# Reshaping a minibinder against an Anaerosphaera ACT domain-containing protein

The target, an ACT domain-containing protein from Anaerosphaera: MVKQLTVFIENKPGSLHKVTEILGKNNINTVTFSLADTTDFGLLRMIVSDPERARECLKGELISTHLNDVIVVQTDRTSESMFKLVSACKDYNIQYMYVWSSRGEATGVVLKVTEGEEAEKLLKDLGFKVLNEKEAYLL

The starting design, an 85-residue minibinder: MSLAEVLEELSRYVYSGSGGKVPPRDAESVVEAGLRAYEELSGDDRLMVADHVEVIVLKIEKDYGVKLDEEVKERYLEKIREAVQ

In silico complex, binder last:
């Protein structure tokens, strides 16, 4: 599976800007992200080029982070491909997902599911293009 | 141990391990921060409670110019990870 960087975002002006500034100064590229908010703070979920170094850089600036194991699948942009992916995972609880477009017609899909190792194996066995860490971080 | 009990023990350590340099009110902020994060997080995101508490302790160390024992801190962070699962 791939390491997702999850960042605790304080609910005040400039919090997201600070995160992007720190990552930029450390030459850490963002592949994709999703911002989920709560009542008191936000959760910034990211695929970045170097998640371990990103965590250390952000922790050094007293920003709370965590690395989560996620599945990354590359599909085309069709509704059929998305339904096939979701249908393949029907016996797992999909906790969240988010998408981005890569170059051309390809779409990246980040999935967090229960029993992620088993779900990843199933998706590979069904012929989905499941990315490894190197592929995901350079996408 | 429950998450609340672990956080209370860590708060007491932040106070006592600082030789009293950290006021009790500020040491207690560890408990509030940990419980608040737990209440607002769900599922796998609850593993982040330990990482957030670690940062709160680091802020306290910086603010008061103290350095707590790293092995003791890590023991409490592991107990937090166990308590949120």
């Amino acid at each position: 599976m791939v390491k997702q960087l999850t960042v605790f975002i304080e609910n005040k002006p400039g919090s997201l800007h600070k995160v992007t500034e720190i990552l930029g100064k450390n030459n850490i590229n963002t592949v994709t992200f999703s911002l989920a908010d709560t009542t008191d703070f936000g959760l910034l979920r990211m695929i970045v080029s170097d998640p371990e170094r990103a965590r250390e850089c952000l922790k050094g600036e007293l920003i709370s982070t965590h690395l989560n194991d996620v599945i990354v699948v590359q599909t085309d942009r069709t509704s059929e491909s998305m339904f096939k992916l979701v249908s393949a995972c029907k016996d797992y609880n999909i906790q969240y997902m988010y998408v981005w477009s890569s170059r051309g017609e390809a779409t990246g899909v980040v999935l967090k599911v229960t029993e992620g190792e088993e779900a990843e194996k199933l998706l590979k066995d069904l012929g989905f293009k499941v990315l490894n860490e190197k592929e995901a971080y350079l996408l | 141990m429950s998450l609340a009990e672990v956080l209370e023990e860590l708060s007491r350590y932040v106070y006592s391990g600082s030789g009293g340099k950290v006021p009790p009110r500020d040491a207690e902020s560890v408990v509030e921060a940990g419980l608040r994060a737990y209440e607002e997080l769900s599922g796998d995101d609850r593993l982040m409670v330990a990482d957030h508490v670690e940062v709160i302790v680091l802020k306290i160390e910086k603010d008061y110019g103290v350095k707590l024992d790293e092995e003791v801190k890590e023991r409490y962070l592991e107990k937090i990870r166990e308590a949120v699962q």

The binder began with its helix 3 lying across target strands bearing Phe8, Thr65 and His66 and along the target loop from Leu62 to Ser64. Its helix 2 and the following loop met a second target loop, around Asp40 and Phe41. All structures and binding outcomes here were computed, and none was checked by experiment.

Each round made two changes to the incumbent, the best binder so far.

## The connecting loop and helix 3

Round 1 introduced p.Leu41Tyr and p.Leu58Val, and predicted binding strength fell far below the incumbent's. Binder Leu41 had rested on target Phe41 and Leu43, and binder Leu58 on target Leu62. The variant could not be placed reliably on the target, leaving no new contacts to explain the loss.

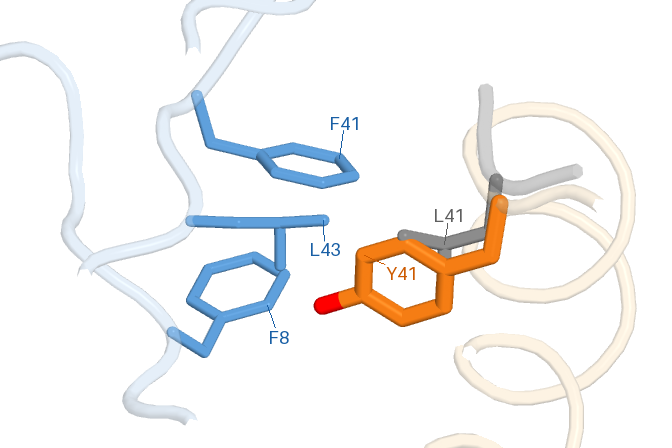
The p.Leu41Tyr change near target Phe8, Phe41 and Leu43, with the old side chain gray, the new one orange and target residues blue. In every panel, a dashed line is a polar contact in that particular model; a bond that most other predictions lack is treated as absent in the text.

After p.Asp51Glu and p.Lys59Glu in round 2, the binder was predicted to hold on more loosely than the incumbent. Its longer Glu51 kept the hydrogen bond to target His66 and added packing there and on Thr65. Reversing the charge at binder position 59, however, removed a salt bridge to target Glu10, a plausible cost.

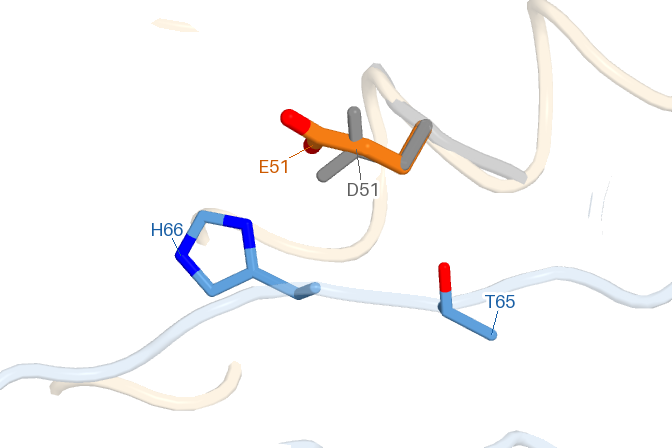
The p.Asp51Glu change beside target Thr65 and His66.

Round 3 set p.Leu58Lys and p.Lys59Arg against the incumbent, and the computed outcome was negative for binding. Binder Arg59 preserved the bridge to target Glu10 and added a hydrogen bond to the backbone of target Leu62. Binder Lys58 still touched that leucine but brought a positive charge close to target Lys59, so repulsion may have contributed.

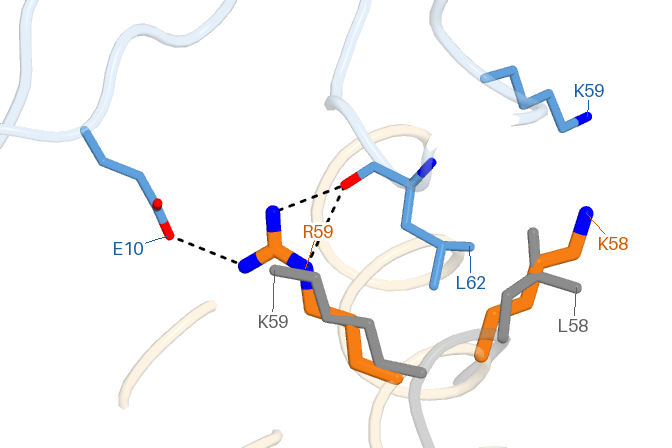
The p.Leu58Lys and p.Lys59Arg changes with target Glu10, Lys59 and Leu62.

## The face against the target's strands

Carrying p.Asp45Glu and p.Met48Phe, the round 4 binder was predicted to bind better than the incumbent. Binder Glu45 kept the salt bridge to target Arg45 and, being one carbon longer, also packed against target Asn68 and Tyr96, hydrogen-bonding to the tyrosine. Binder Phe48 covered most of methionine's old patch (target Thr6, Phe8 and Ser64 to His66) with a rigid ring. Nearby, binder Ser42 gained a hydrogen bond to target Gln95. Either change could have helped, and both were carried forward in the new incumbent.

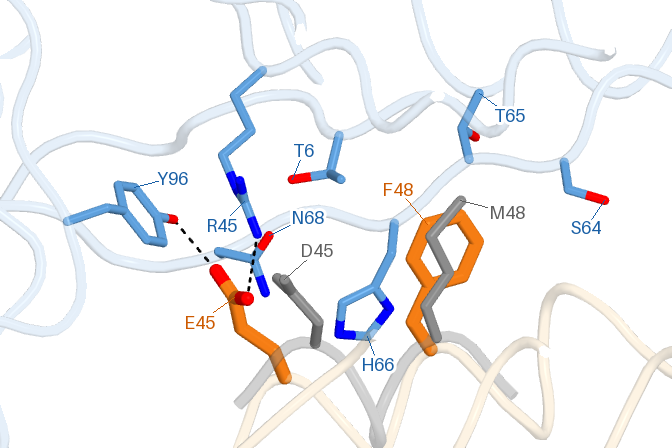
The p.Asp45Glu and p.Met48Phe changes among target Thr6, Arg45, Ser64, Thr65, His66, Asn68 and Tyr96.

In round 5, the predicted outcome of p.Ser42Thr and p.Asp51Gln for target engagement was a large loss. The binder's hydrogen bonds from Ser42 to target Gln95 and from Asp51 to target His66 both vanished, and the replacements only grazed the surface. Binder Phe48 also lost some packing. Similar polarity apparently did not guarantee suitable geometry.

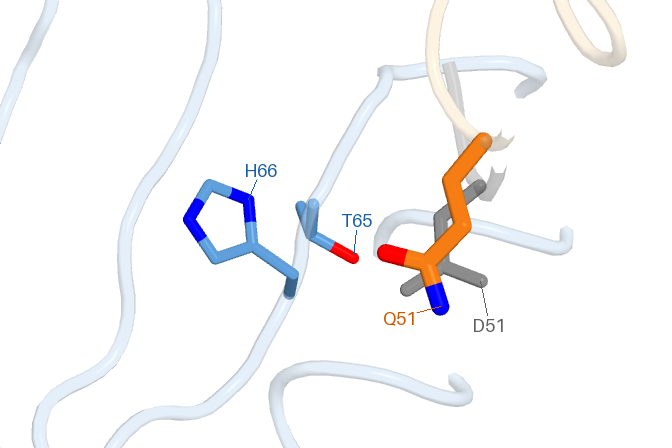
The p.Asp51Gln change near target Thr65 and His66.

With p.Leu47His and p.Phe48Leu in round 6, the modelled complex seemed much more loosely bound. Binder Leu47 had only brushed target His66, and histidine found no lasting partner. Binder Leu48 retained just Thr6 and His66 from the ring's target patch, and binder Asp51 lost its hydrogen bond. Thinner packing may have mattered, though the two changes could not be separated.

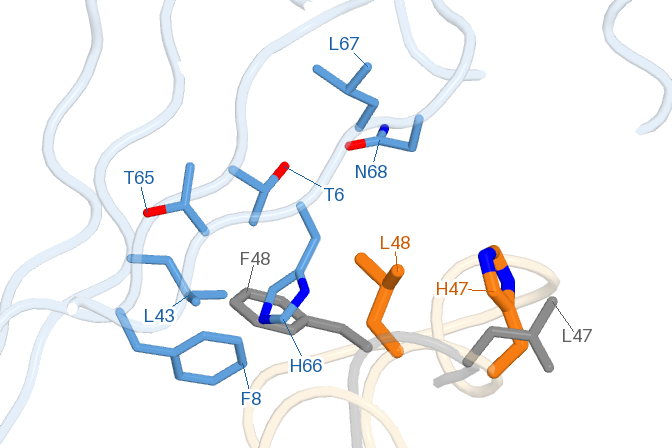
The p.Leu47His and p.Phe48Leu changes near target Thr6, Phe8, Thr65 and His66.

Round 7 brought p.Glu45Met and p.Glu54Lys, and predicted binding was far weaker than the incumbent's. The binder gave up salt bridges from Glu45 to target Arg45 and from Glu54 to target Lys59. Its Met45 settled on target Thr6 and Leu43, its Lys54 made no stable contact, and the whole binder shifted. Those acids had probably helped hold the helix in place.

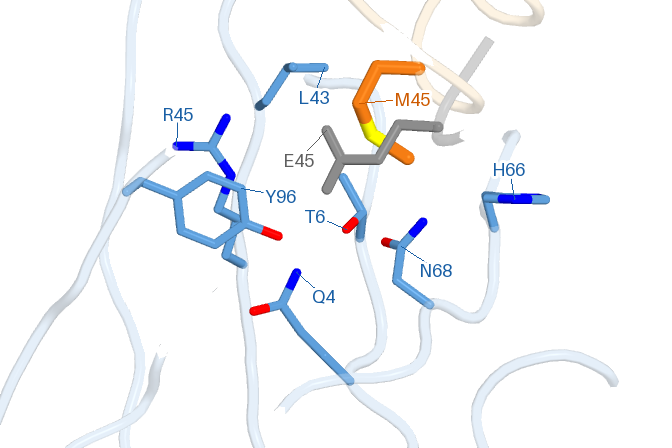
The p.Glu45Met change near target Thr6, Leu43, Arg45, Asn68 and Tyr96.

After p.Glu45Asp and p.Lys59Arg in round 8, the binder's predicted grip was much looser. Its Asp45 still paired with target Arg45 but fell short of Asn68 and Tyr96, and the bond from binder Ser42 to target Gln95 disappeared. Binder Arg59 again reached target Glu10 and the Leu62 backbone, without rescuing the design.

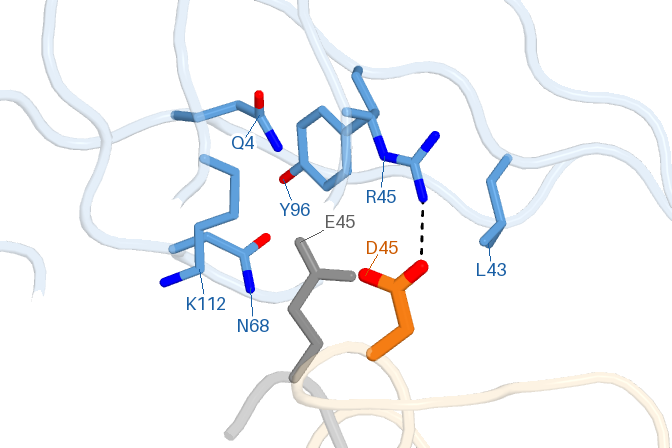
The p.Glu45Asp change near target Arg45, Asn68, Tyr96 and Lys112.

For round 9's p.Leu58Tyr and p.Lys59Asp, the computed comparison with the incumbent was strongly negative. Binder Tyr58 met target Leu62 as leucine had, gaining no partner for its extra bulk. Binder Asp59 lost the bridge to target Glu10 and nearly all contact with Leu62, suggesting that a short acid suited neither job.

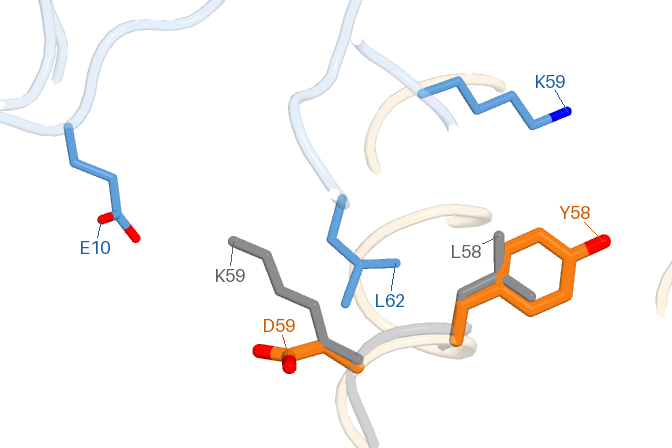
The p.Leu58Tyr and p.Lys59Asp changes with target Glu10, Lys59 and Leu62.

Carrying p.Glu45Asp and p.Phe48Glu, the round 10 binder was expected to bind far worse than the incumbent. It docked differently, with both new acids hydrogen-bonding to target His66. The ring's broad packing and the bridge to target Arg45 were gone. A charge at binder position 48 was probably a poor fit for a patch that had accommodated nonpolar groups.

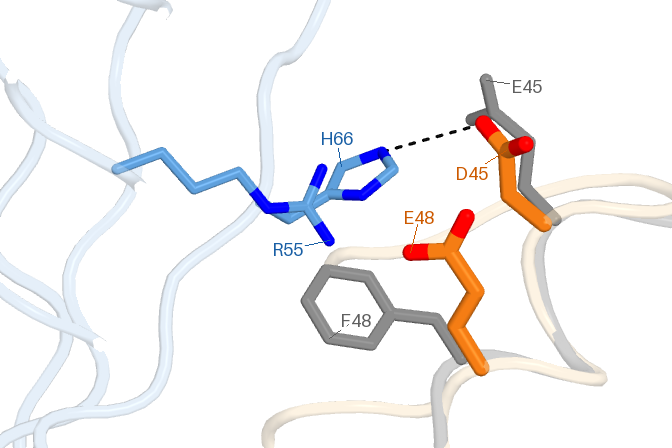
The p.Glu45Asp and p.Phe48Glu changes with target Arg55 and His66, the old binder laid onto the new pose.

In round 11, p.Asp44Lys and p.His52Ala produced a large predicted loss of engagement. Binder Asp44 had paired with target Lys112, while binder His52 had packed on target Phe8 and hydrogen-bonded to Ser64. No dependable model of the complex emerged, so repulsion at the first site and a gap at the second remained conjectures.

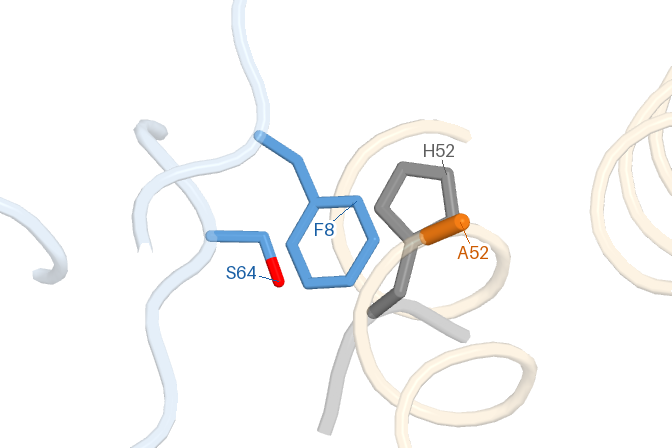
The p.His52Ala change near target Phe8 and Ser64.

With p.Glu32Ser and p.Glu45Asp in round 12, the computed complex seemed more loosely bound. Neither residue at binder position 32 made sustained contact with the target. Binder Asp45 kept target Arg45 but again lost Asn68 and Tyr96, making the shortened acid the likelier cause, although an indirect effect of the serine remained possible.

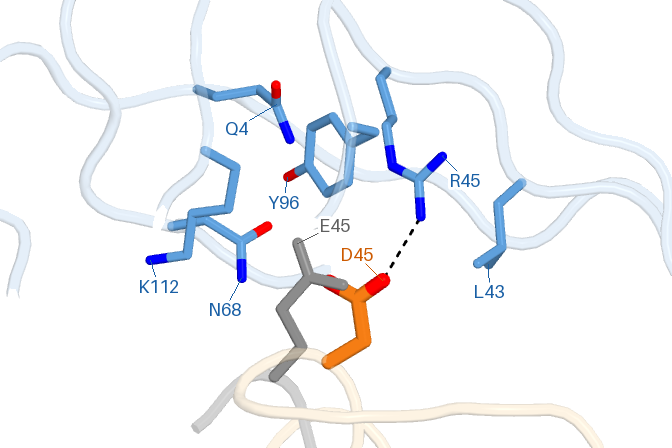
The p.Glu45Asp change beside target Leu43, Arg45, Asn68 and Tyr96.

Round 13 combined p.Glu45Asp and p.Phe48Leu, and predicted binding strength seemed about level with the incumbent's. Binder Asp45 kept its salt bridge and leaned on target Leu43. Binder Leu48 covered target Phe8 and Ser64 to His66, more than in round 6, and binder Glu40 gained a hydrogen bond to the backbone of target Thr39. Other contacts were lost, so the tie was not fully explained, but the cost of these smaller residues apparently depended on context. The incumbent stayed.

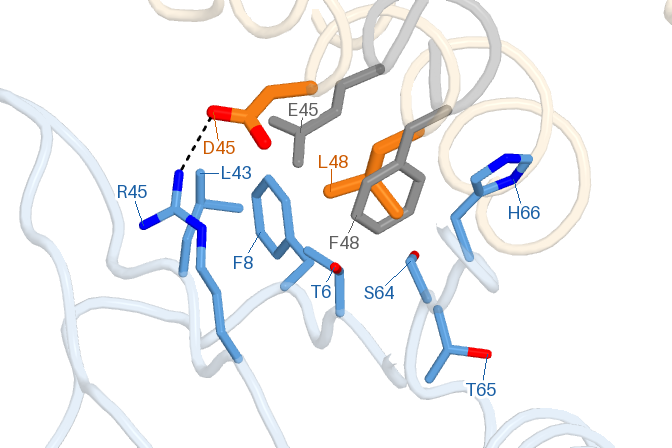
The p.Glu45Asp and p.Phe48Leu changes among target Phe8, Leu43, Arg45, Ser64, Thr65 and His66.

## Helix 2 and the flanks of the site

After p.Glu40Phe and p.His52Trp in round 14, the binder was predicted to hold on far more loosely. Its Phe40 extended glutamate's packing on target Thr38 and Phe41 to Ala36 and Leu43. Its Trp52 stayed on target Phe8 but hydrogen-bonded to Ser64 through the backbone, and binder Val55 lost target Ile63. These contacts did not readily explain so large a drop.

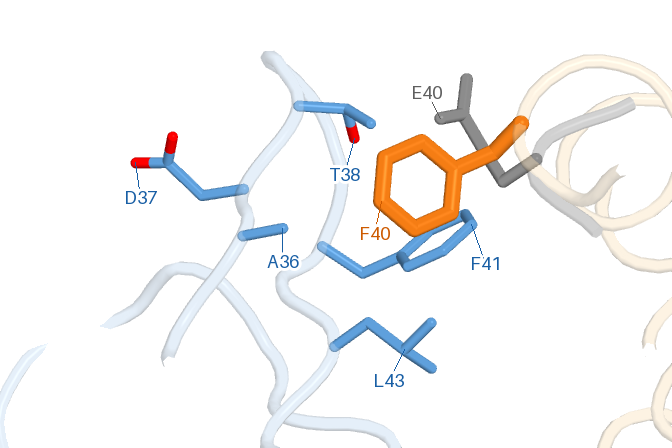
The p.Glu40Phe change with target Ala36, Thr38, Phe41 and Leu43.

Round 15 tested p.Ser42Val and p.Leu47Phe, with a computed outcome that was sharply negative for binding. Binder Val42 packed against target Gln95 and Tyr96 but had no hydroxyl to keep serine's hydrogen bond, while binder Phe47 found no consistent partner. Together with round 5, this hinted that branched side chains fitted position 42 poorly.

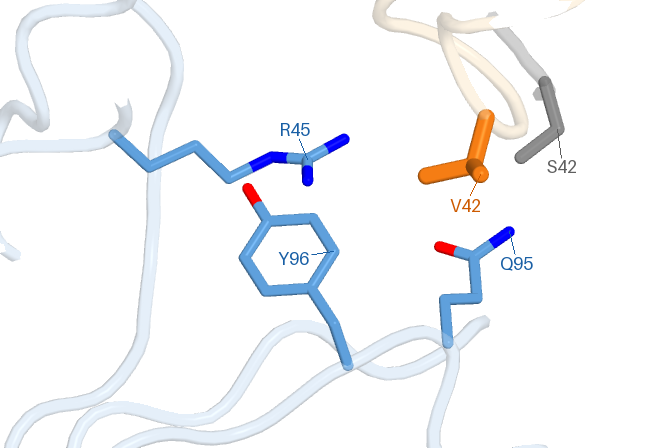
The p.Ser42Val change near target Arg45, Gln95 and Tyr96.

Carrying p.Leu41His and p.Lys59Glu, the round 16 binder was predicted to bind much worse than the incumbent. Its His41 still touched target Leu43, though with a more polar group. Its Glu59 lost the bridge to target Glu10 and scarcely reached Leu62. As in rounds 2 and 9, an acid there accompanied a loss.

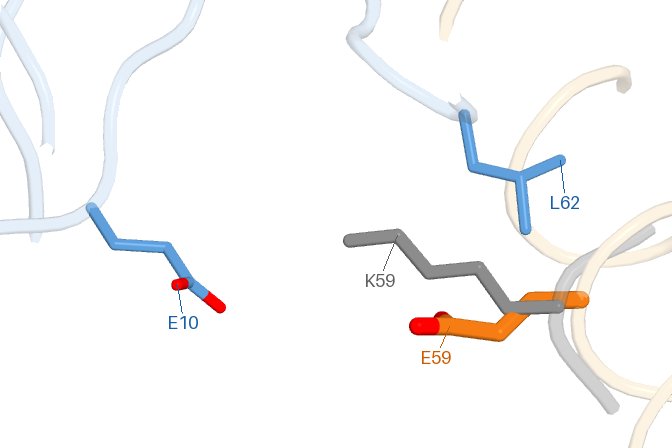
The p.Lys59Glu change near target Glu10 and Leu62.

In round 17, the predicted outcome of p.Ala37Leu and p.Leu58Met was a large improvement in engagement. Binder Ala37 had hardly reached target Phe41, whereas leucine packed against both Phe41 and Phe8. The flexible binder Met58 kept target Leu62 and also lay against target Lys59. Although binder Leu41 lost target Leu43, added nonpolar contact on both flanks plausibly explained the gain. Neither change was tested alone, and both entered the new incumbent.

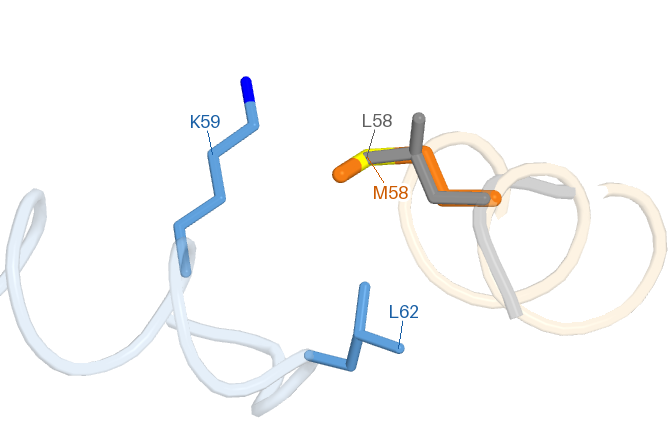
The p.Leu58Met change beside target Lys59 and Leu62.

With p.Val55Gln and p.Lys62Trp in round 18, the modelled complex seemed far more loosely bound. Binder Val55 had nestled against target Leu62, Ile63 and Ser64, and glutamine lost Ile63 while bringing a polar amide to this largely nonpolar spot. Binder Lys62 had only skimmed target Leu62, and tryptophan offered no compensating contact.

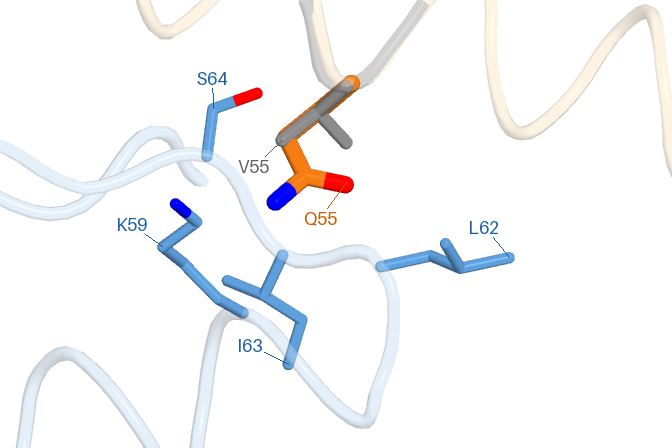
The p.Val55Gln change with target Lys59, Leu62, Ile63 and Ser64.

Round 19 introduced p.Arg36Tyr and p.His52Asn, and predicted binding strength dropped far below the incumbent's. Binder Tyr36 packed on target Asp40 and Phe41 but could not replace arginine's salt bridge to Asp40. Binder Asn52 kept the hydrogen bond to target Ser64 but lost Phe8. The bridge from binder Lys59 to target Glu10 also disappeared, so the damage may have been spread across the interface.

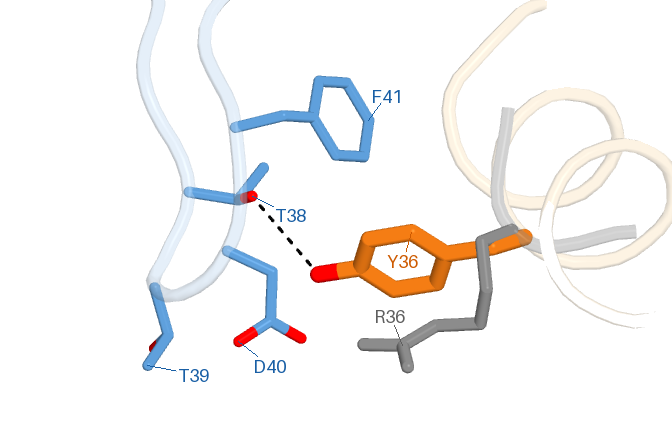
The p.Arg36Tyr change with target Thr38, Thr39, Asp40 and Phe41.

## The interface as a whole

The best design came from round 17 and carried p.Ala37Leu, p.Asp45Glu, p.Met48Phe and p.Leu58Met. Its interface was modelled with confidence, and it was predicted to bind far better than the starting design.

Its sequence: MSLAEVLEELSRYVYSGSGGKVPPRDAESVVEAGLRLYEELSGDERLFVADHVEVIVMKIEKDYGVKLDEEVKERYLEKIREAVQ

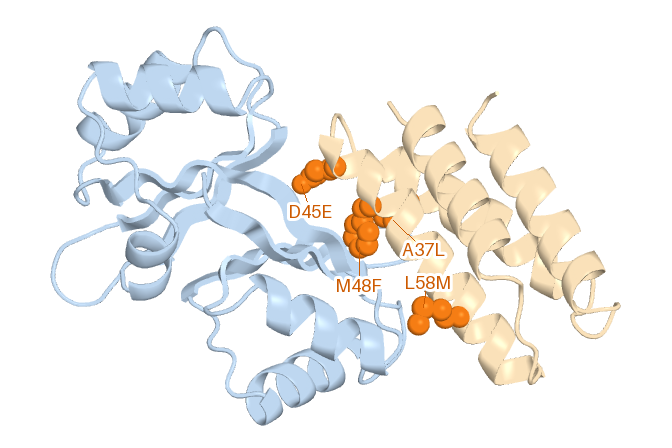
The whole final complex, with the target pale blue, the binder pale orange and the side chains that differ from the start as orange spheres.

Because changes came in pairs, the preferences at single positions remained inferences. The predictions favored a nonpolar core on the binder: Leu37 against target Phe8 and Phe41, Phe48 across the target strands, Val55 on target Leu62 to Ser64, and Met58 against target Lys59 and Leu62. Binder His52 added both packing on target Phe8 and a hydrogen bond to Ser64.

Around that core, they favored complementary charges, with binder Arg36, Asp44, Glu45, Glu54 and Lys59 facing target Asp40, Lys112, Arg45, Lys59 and Glu10, respectively. Small polar groups, binder Ser42 and Asp51, supplied hydrogen bonds to target Gln95 and His66. Glutamate was the safer acid at binder position 45, although aspartate was tolerated alongside Leu48.

The predictions argued against reversing those charges, placing charged or polar groups at binder positions 48, 55 or 58, and adding aromatic bulk at positions 47 and 62, where it found nothing to pack against.